User: How does a binder cover a site where greasy side chains on strands and helices lie right beside charged and polar groups? My target is a bacterial DUF370 domain-containing protein, and the binder is a nanobody.

Target sequence: MYLHLGQGVVVPYRDVLALFDLDNTSASHLTRRFLERAEQAGQVVNVAEDLPKSFVLCRPAGGEATVYLSQLSTATLLRRAESNSFE

Starting nanobody: QVKLQQSGGGLVQPGGSLRLSCAASESIGSIEIMGWYRQAPGNQRELVATILSGGETNYADSVKGRFTISRDNAKNTVYLQMNNLEPGDTAVYYCNLFYIDDDGKMHLYWGQGTQVTVSS

Advisor: It has to bury the nonpolar surface while leaving polar groups either a partner or access to water. Every structure and outcome here is computed, with nothing measured. Numbering runs sequentially along each chain, without an antibody scheme.

User: Take the starting design as the reference, to be replaced whenever a mutant outranks it. What does Y59N do?

Advisor: Y59, in the binder's CDR2, only grazes target L78. The substitution is predicted to be neutral, so the reference stays. N59 has no lasting partner, and binder L47 and W110 lose contacts with target Y13 and L17, respectively. The tyrosine ring seems to contribute little.

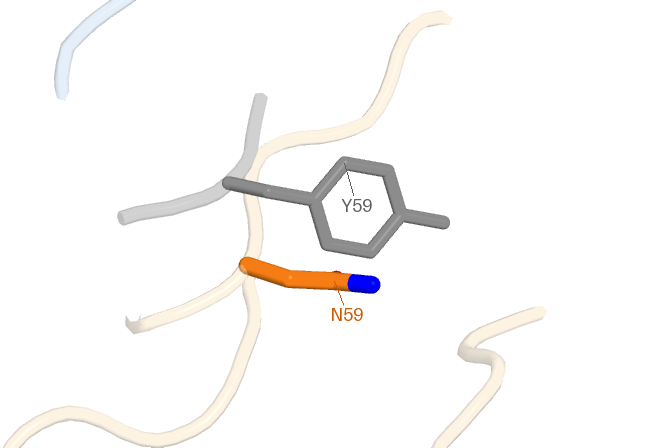
Y59N is shown with the old side chain gray and the new one orange; target residues, blue in close-ups, are too distant to appear here. In every panel, a dashed line is a polar contact in that particular model; the description keeps to bonds found in a majority of the models.

User: What about G29D/N58F?

Advisor: G29 in CDR1 makes no stable contact, while N58 in CDR2 lies against target L19 and F20 and hydrogen-bonds to T74. This mutant is predicted to bind better and becomes the reference.

F58 trades the hydrogen bond for packing across target L19, F20, T74 and L78, while D29 stays off the target. Elsewhere, binder Q44 meets target R14 and binder S53 meets target L30. A ring covering a nonpolar patch is the likeliest explanation, though neither substitution is tested alone.

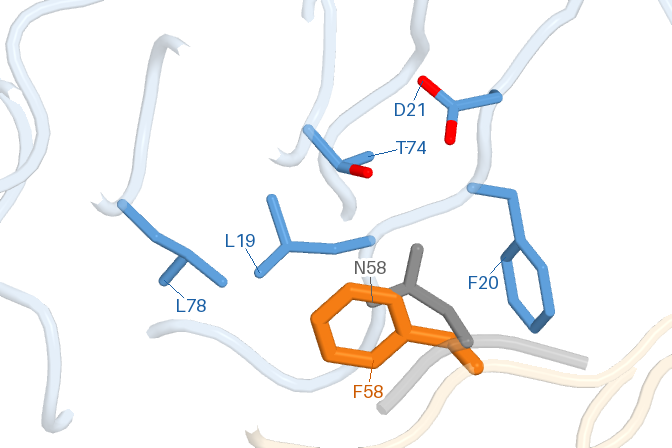
N58F is shown with target L19, F20, T74 and L78.

User: How does I51R/L52E fare?

Advisor: In CDR2, I51 brushes target F20, and L52 nestles against F20, T31 and F55. The mutant ranks far lower and is dropped. No reliable bound arrangement emerges, so there are no new contacts to read. Putting a charge against aromatic rings is plausibly costly, but the arginine could also disturb the nanobody itself.

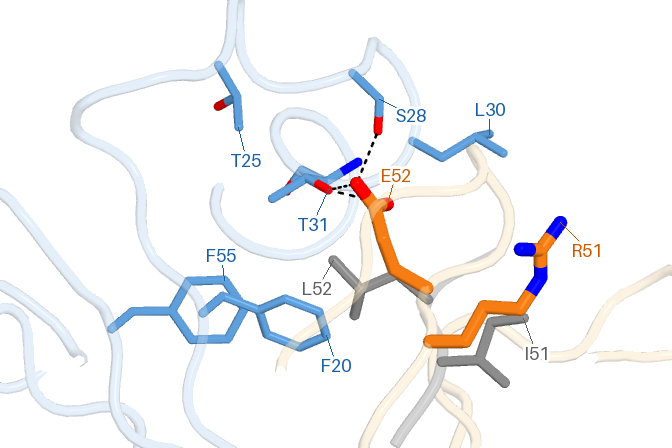
I51R/L52E is shown with target residues including F20, T31 and F55.

User: And I51V by itself?

Advisor: I51 has just that glancing contact with target F20. The ranking is essentially unchanged, and the reference keeps isoleucine. Valine touches F20 just as lightly, which suggests that the missing methyl group matters little to the interface.

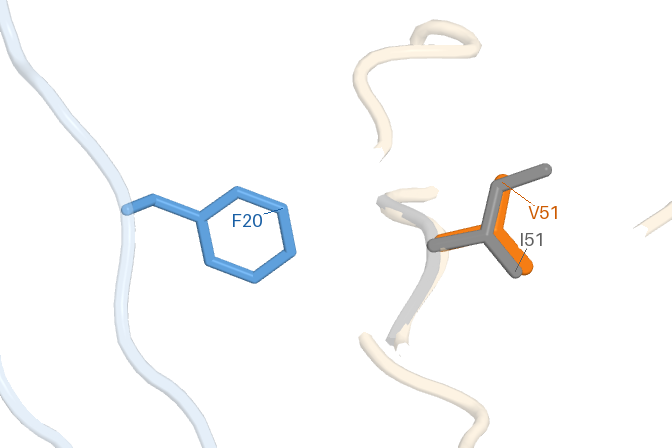
I51V is shown beside target F20.

User: What happens with L52S/I100F?

Advisor: L52 contacts target F20, T31 and F55. I100, in CDR3, rests on target helix residues F34, R37 and A38, with a backbone hydrogen bond to R37. The pair is expected to hurt and is not kept. Serine reaches only F20, and phenylalanine retains F34 and A38 but loses R37. Either loss could be responsible.

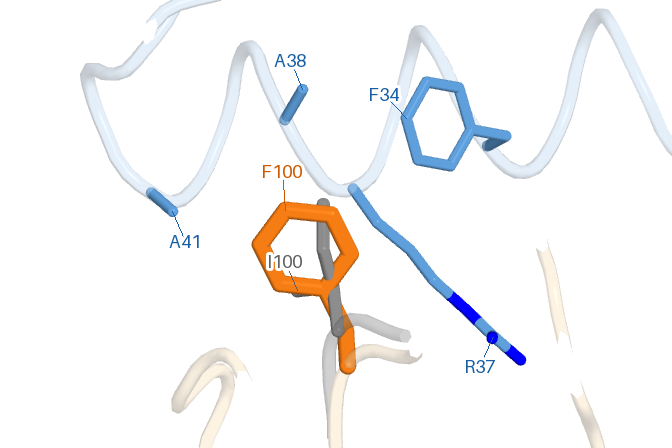
I100F is shown with target F34, R37, A38 and A41.

User: What do the predictions say about I33F/D101Y?

Advisor: I33 in CDR1 touches target A18 and F34, and D101 in CDR3 skims target R37. This mutant is predicted to bind worse, so the reference stands.

F33 spreads over target L17, A18, F20 and L57 but leaves F34, and Y101 finds no regular partner. Binder D102 also loses its salt bridge to target R37. The grip on the helix may suffer, through either substitution.

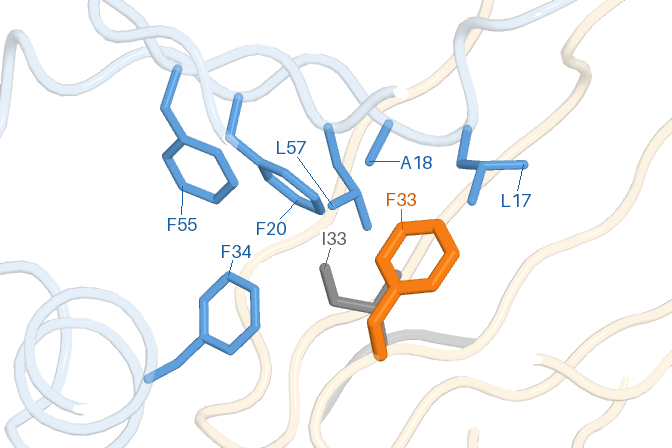
I33F is shown with target L17, A18, F20, F34, F55 and L57.

User: How about L108W?

Advisor: L108 in CDR3 lies against target L17 and R59. The mutant ranks level with the reference, and leucine stays. Tryptophan keeps R59 but gives up L17, while contacts elsewhere come and go. The extra bulk appears to be tolerated without adding anything.

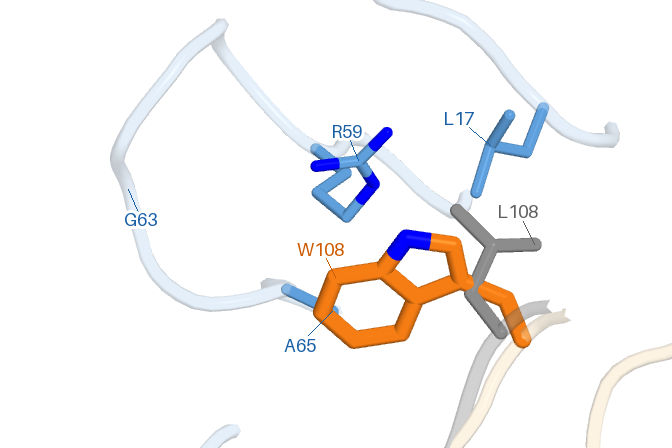
L108W is shown with target L17, R59, G63 and A65.

User: What does T50F do?

Advisor: T50 in CDR2 sits over target strand residues A18 and F20. The substitution is predicted to be strongly deleterious and is discarded. F50 touches only A18, and binder S53 loses target L30. A large, rigid ring probably fits poorly so close to the strand.

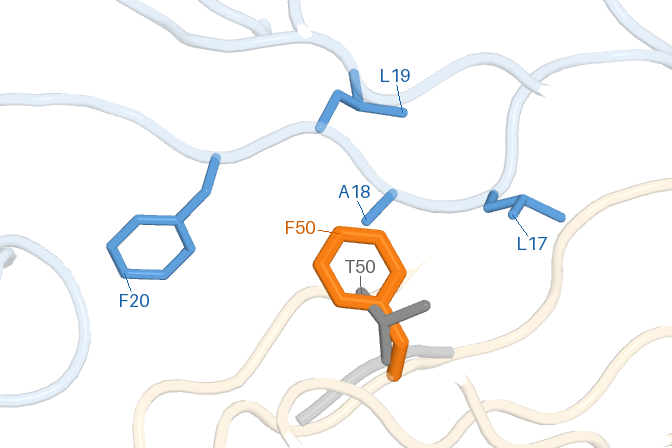
T50F is shown with target L17, A18, L19 and F20.

User: And M106Q?

Advisor: M106 in CDR3 leans on target loop residues Q43 and A65. Glutamine is expected to help, and this mutant becomes the reference.

Q106 keeps both contacts, adds target E64, and hydrogen-bonds to Q43 and the backbone of A65. The backbone of binder G104 also gains a hydrogen bond to target Q43. Glutamine has roughly methionine's reach, but its amide can both donate and accept hydrogen bonds, which likely suits this polar edge.

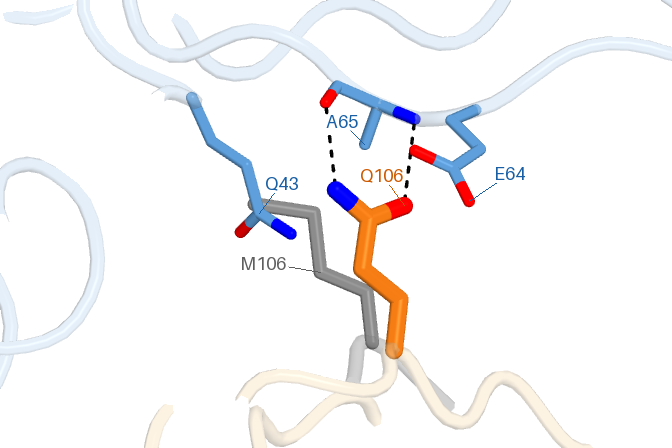
M106Q is shown with target Q43, E64 and A65.

User: What comes of E32D?

Advisor: E32 in CDR1 touches target F34 and forms a salt bridge with R37. The mutant ranks higher and is carried forward as the reference. Aspartate makes the same two interactions, so the contacts do not explain the gain. A shorter side chain might give up less freedom in forming the bridge, but that is conjecture.

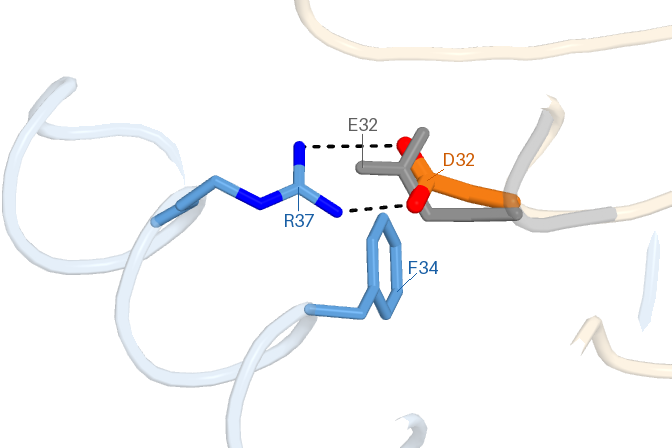
E32D is shown with target F34 and R37.

User: How does I100L compare?

Advisor: I100 now rests on target F34 and A38, with its backbone hydrogen-bonded to R37. The swap is predicted to be neutral and is not adopted. Leucine preserves all of this and adds some packing against R37, so the helix seems to accept either aliphatic shape.

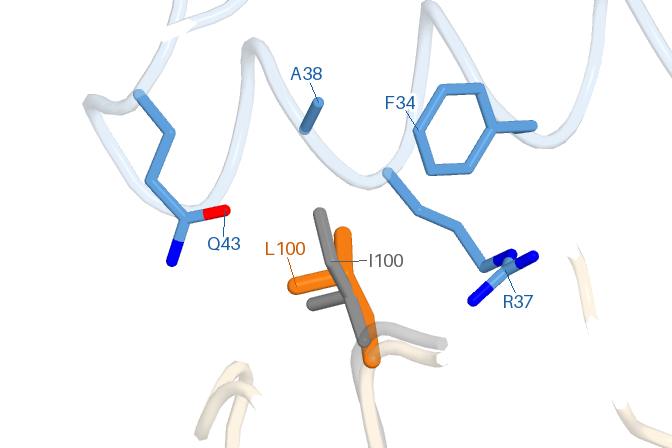
I100L is shown with target F34, R37, A38 and Q43.

User: What about G54F?

Advisor: G54 in CDR2 makes only faint contact with target S28 and L30. The mutant is predicted to bind much worse, and glycine stays. F54 settles against L30, while binder L52 loses target F55 and binder I33 picks it up. Glycine allows backbone angles that other residues resist, so the ring may distort the CDR2 turn or crowd it.

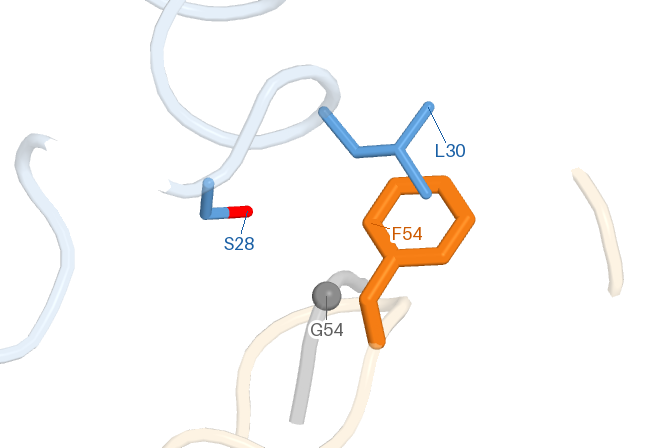
G54F is shown with target S28 and L30.

User: And T50A?

Advisor: T50 still covers target A18 and F20. Predicted binding is about the same, leaving the reference in place. Alanine holds F20, although both it and binder I33 are out of contact with target A18. Threonine's hydroxyl appears dispensable, and shrinking this position seems easier than fitting a ring into it.

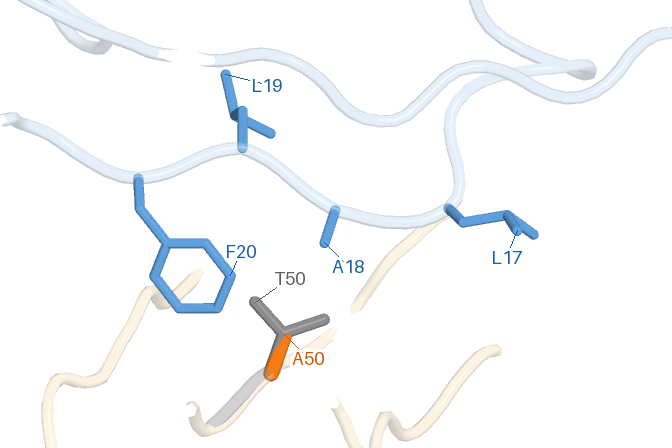
T50A is shown with target L17, A18, L19 and F20.

User: What is the effect of G104A?

Advisor: G104 in CDR3 hydrogen-bonds through its backbone to target Q43. Alanine is expected neither to help nor to hurt, and is not retained. It keeps that bond and adds a contact with target A41. There seems to be room for a methyl group, but little reward for it.

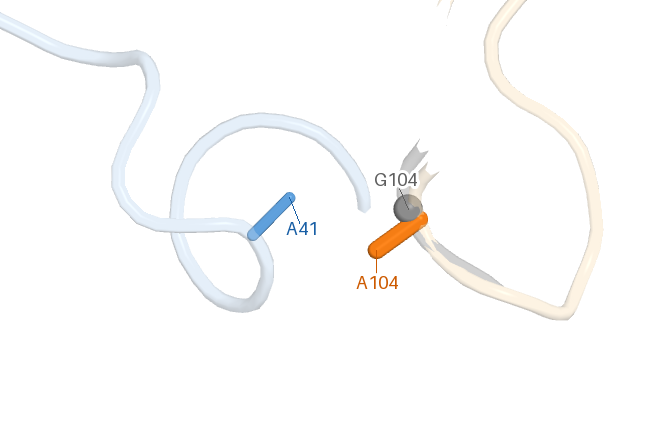
G104A is shown beside target A41.

User: How does L52F/F98Q turn out?

Advisor: L52 contacts target F20, T31 and F55, and F98 in CDR3 contacts target F34, L57 and A65. The mutant ranks far lower, so neither substitution is kept.

F52 holds the leucine's partners and adds F34, but Q98 exchanges the ring's partners for target L17. Binder Q106 also loses its hold on target Q43. Replacing an aromatic ring with an amide in a greasy patch is a plausible cause, although crowding by F52 cannot be excluded.

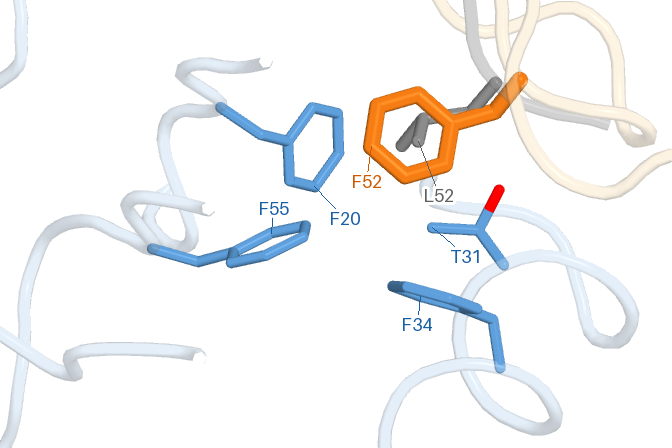
L52F is shown with target F20, T31, F34 and F55.

User: What about T50L/E56S?

Advisor: T50 lies over target A18 and F20, and E56 in CDR2 hydrogen-bonds to target S28 and T31. Together the substitutions are predicted to be neutral, and the reference is unchanged.

Leucine keeps both strand contacts, perhaps because it can adjust where phenylalanine cannot. Serine loses the hydrogen bonds and touches target T25. Those exposed bonds may be worth little, or the two changes may offset each other.

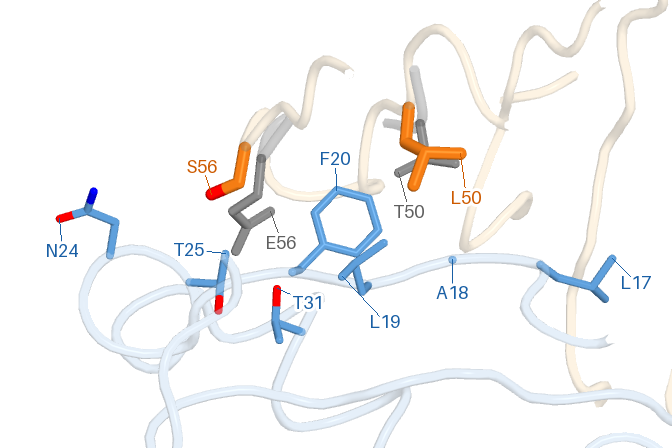
T50L/E56S is shown with target residues including A18, F20, T25 and T31.

User: And F98V/Q106H?

Advisor: F98 spans target F34, L57 and A65, while Q106 touches target E64 and hydrogen-bonds to Q43 and the A65 backbone. This pair is expected to hurt badly and is set aside.

Valine scarcely reaches L57. Histidine still bonds to Q43 but loses E64 and the backbone bond. Both mutants lacking F98 fare poorly, which hints that the ring matters, but each carries a second substitution.

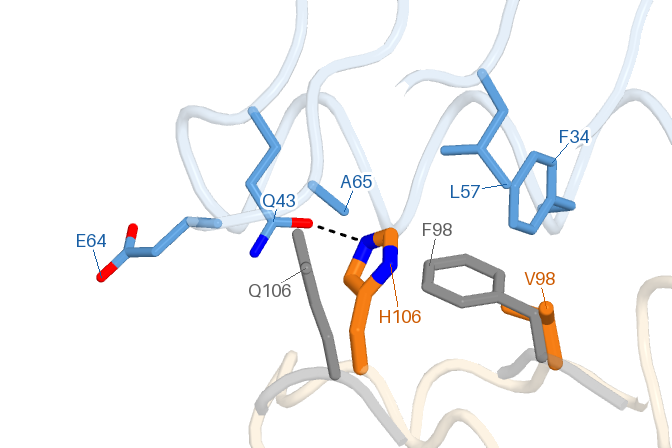
F98V/Q106H is shown with target F34, Q43, L57, E64 and A65.

User: What does Q106R do?

Advisor: Q106 sits among target Q43, E64 and A65, hydrogen-bonded to Q43 and the A65 backbone. With arginine the design is predicted to bind far worse, so glutamine remains.

R106 gains a salt bridge to E64 and keeps the backbone bond, but no longer hydrogen-bonds to Q43. An exposed ion pair may not repay the cost of fitting and partly dehydrating a longer, charged side chain.

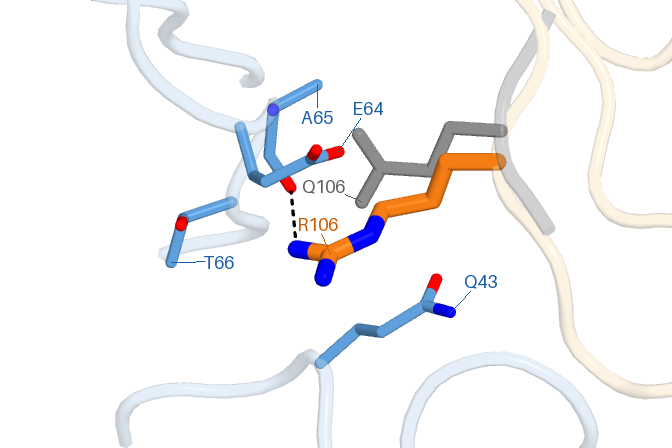
Q106R is shown with target Q43, E64, A65 and T66.

User: How about S53V/Q106M?

Advisor: S53 in CDR2 lightly touches target L30, and Q106 has its hydrogen bonds to target Q43 and A65. The mutant ranks lower and is not taken up. Valine sits more fully against L30, while methionine touches Q43 and A65 without hydrogen bonds. This agrees with the earlier predicted benefit of M106Q alone, though valine's own effect is unknown.

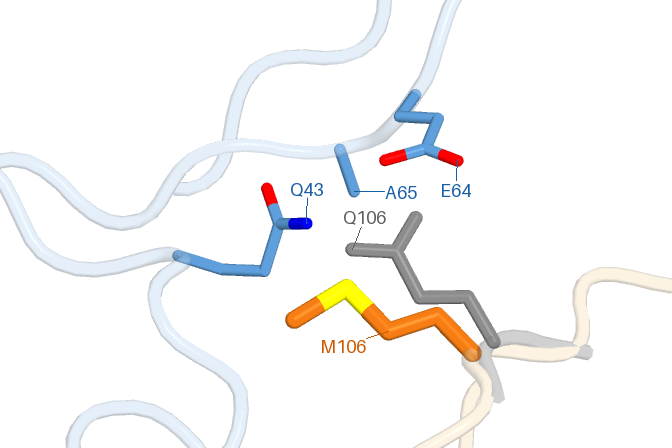
Q106M is shown with target Q43, E64 and A65.

User: Which design is best overall?

Advisor: It is the one carrying G29D/E32D/N58F/M106Q, which ranks far above the start and has a confidently predicted interface.

Its sequence is: QVKLQQSGGGLVQPGGSLRLSCAASESIDSIDIMGWYRQAPGNQRELVATILSGGETFYADSVKGRFTISRDNAKNTVYLQMNNLEPGDTAVYYCNLFYIDDDGKQHLYWGQGTQVTVSS

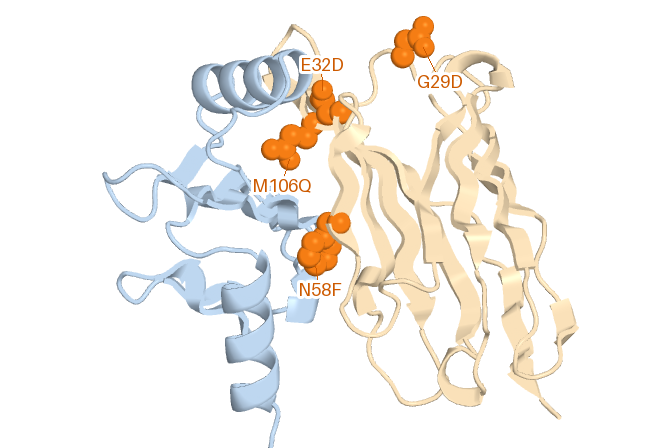
The whole final complex is shown with the target pale blue, the binder pale orange and the side chains that differ from the start as orange spheres.

User: So what does this target want from a binder?

Advisor: The predictions favor a nonpolar center with well-fitted polar groups around it. Binder I33, L52 and F58 surround target F20, while F98 and an aliphatic residue at 100 cover target F34. Binder Y37, L108 and W110 meet target L17, with Y37 hydrogen-bonding to its backbone. The support for keeping I33, L52, F58 and F98 comes from paired substitutions, so it is less certain.

The clearest single gains are at the edge: a short acid at binder position 32 facing target R37, and a neutral amide at 106 bonding to target Q43 and the A65 backbone. Binder positions 51, 59, 104 and 108 each tolerate a substitution without predicted gain.

The predictions also favor a small or aliphatic residue at 50 and glycine at 54. They argue against phenylalanine at either position, against arginine at 106 and, more tentatively, against small, polar or charged replacements for L52 and F98.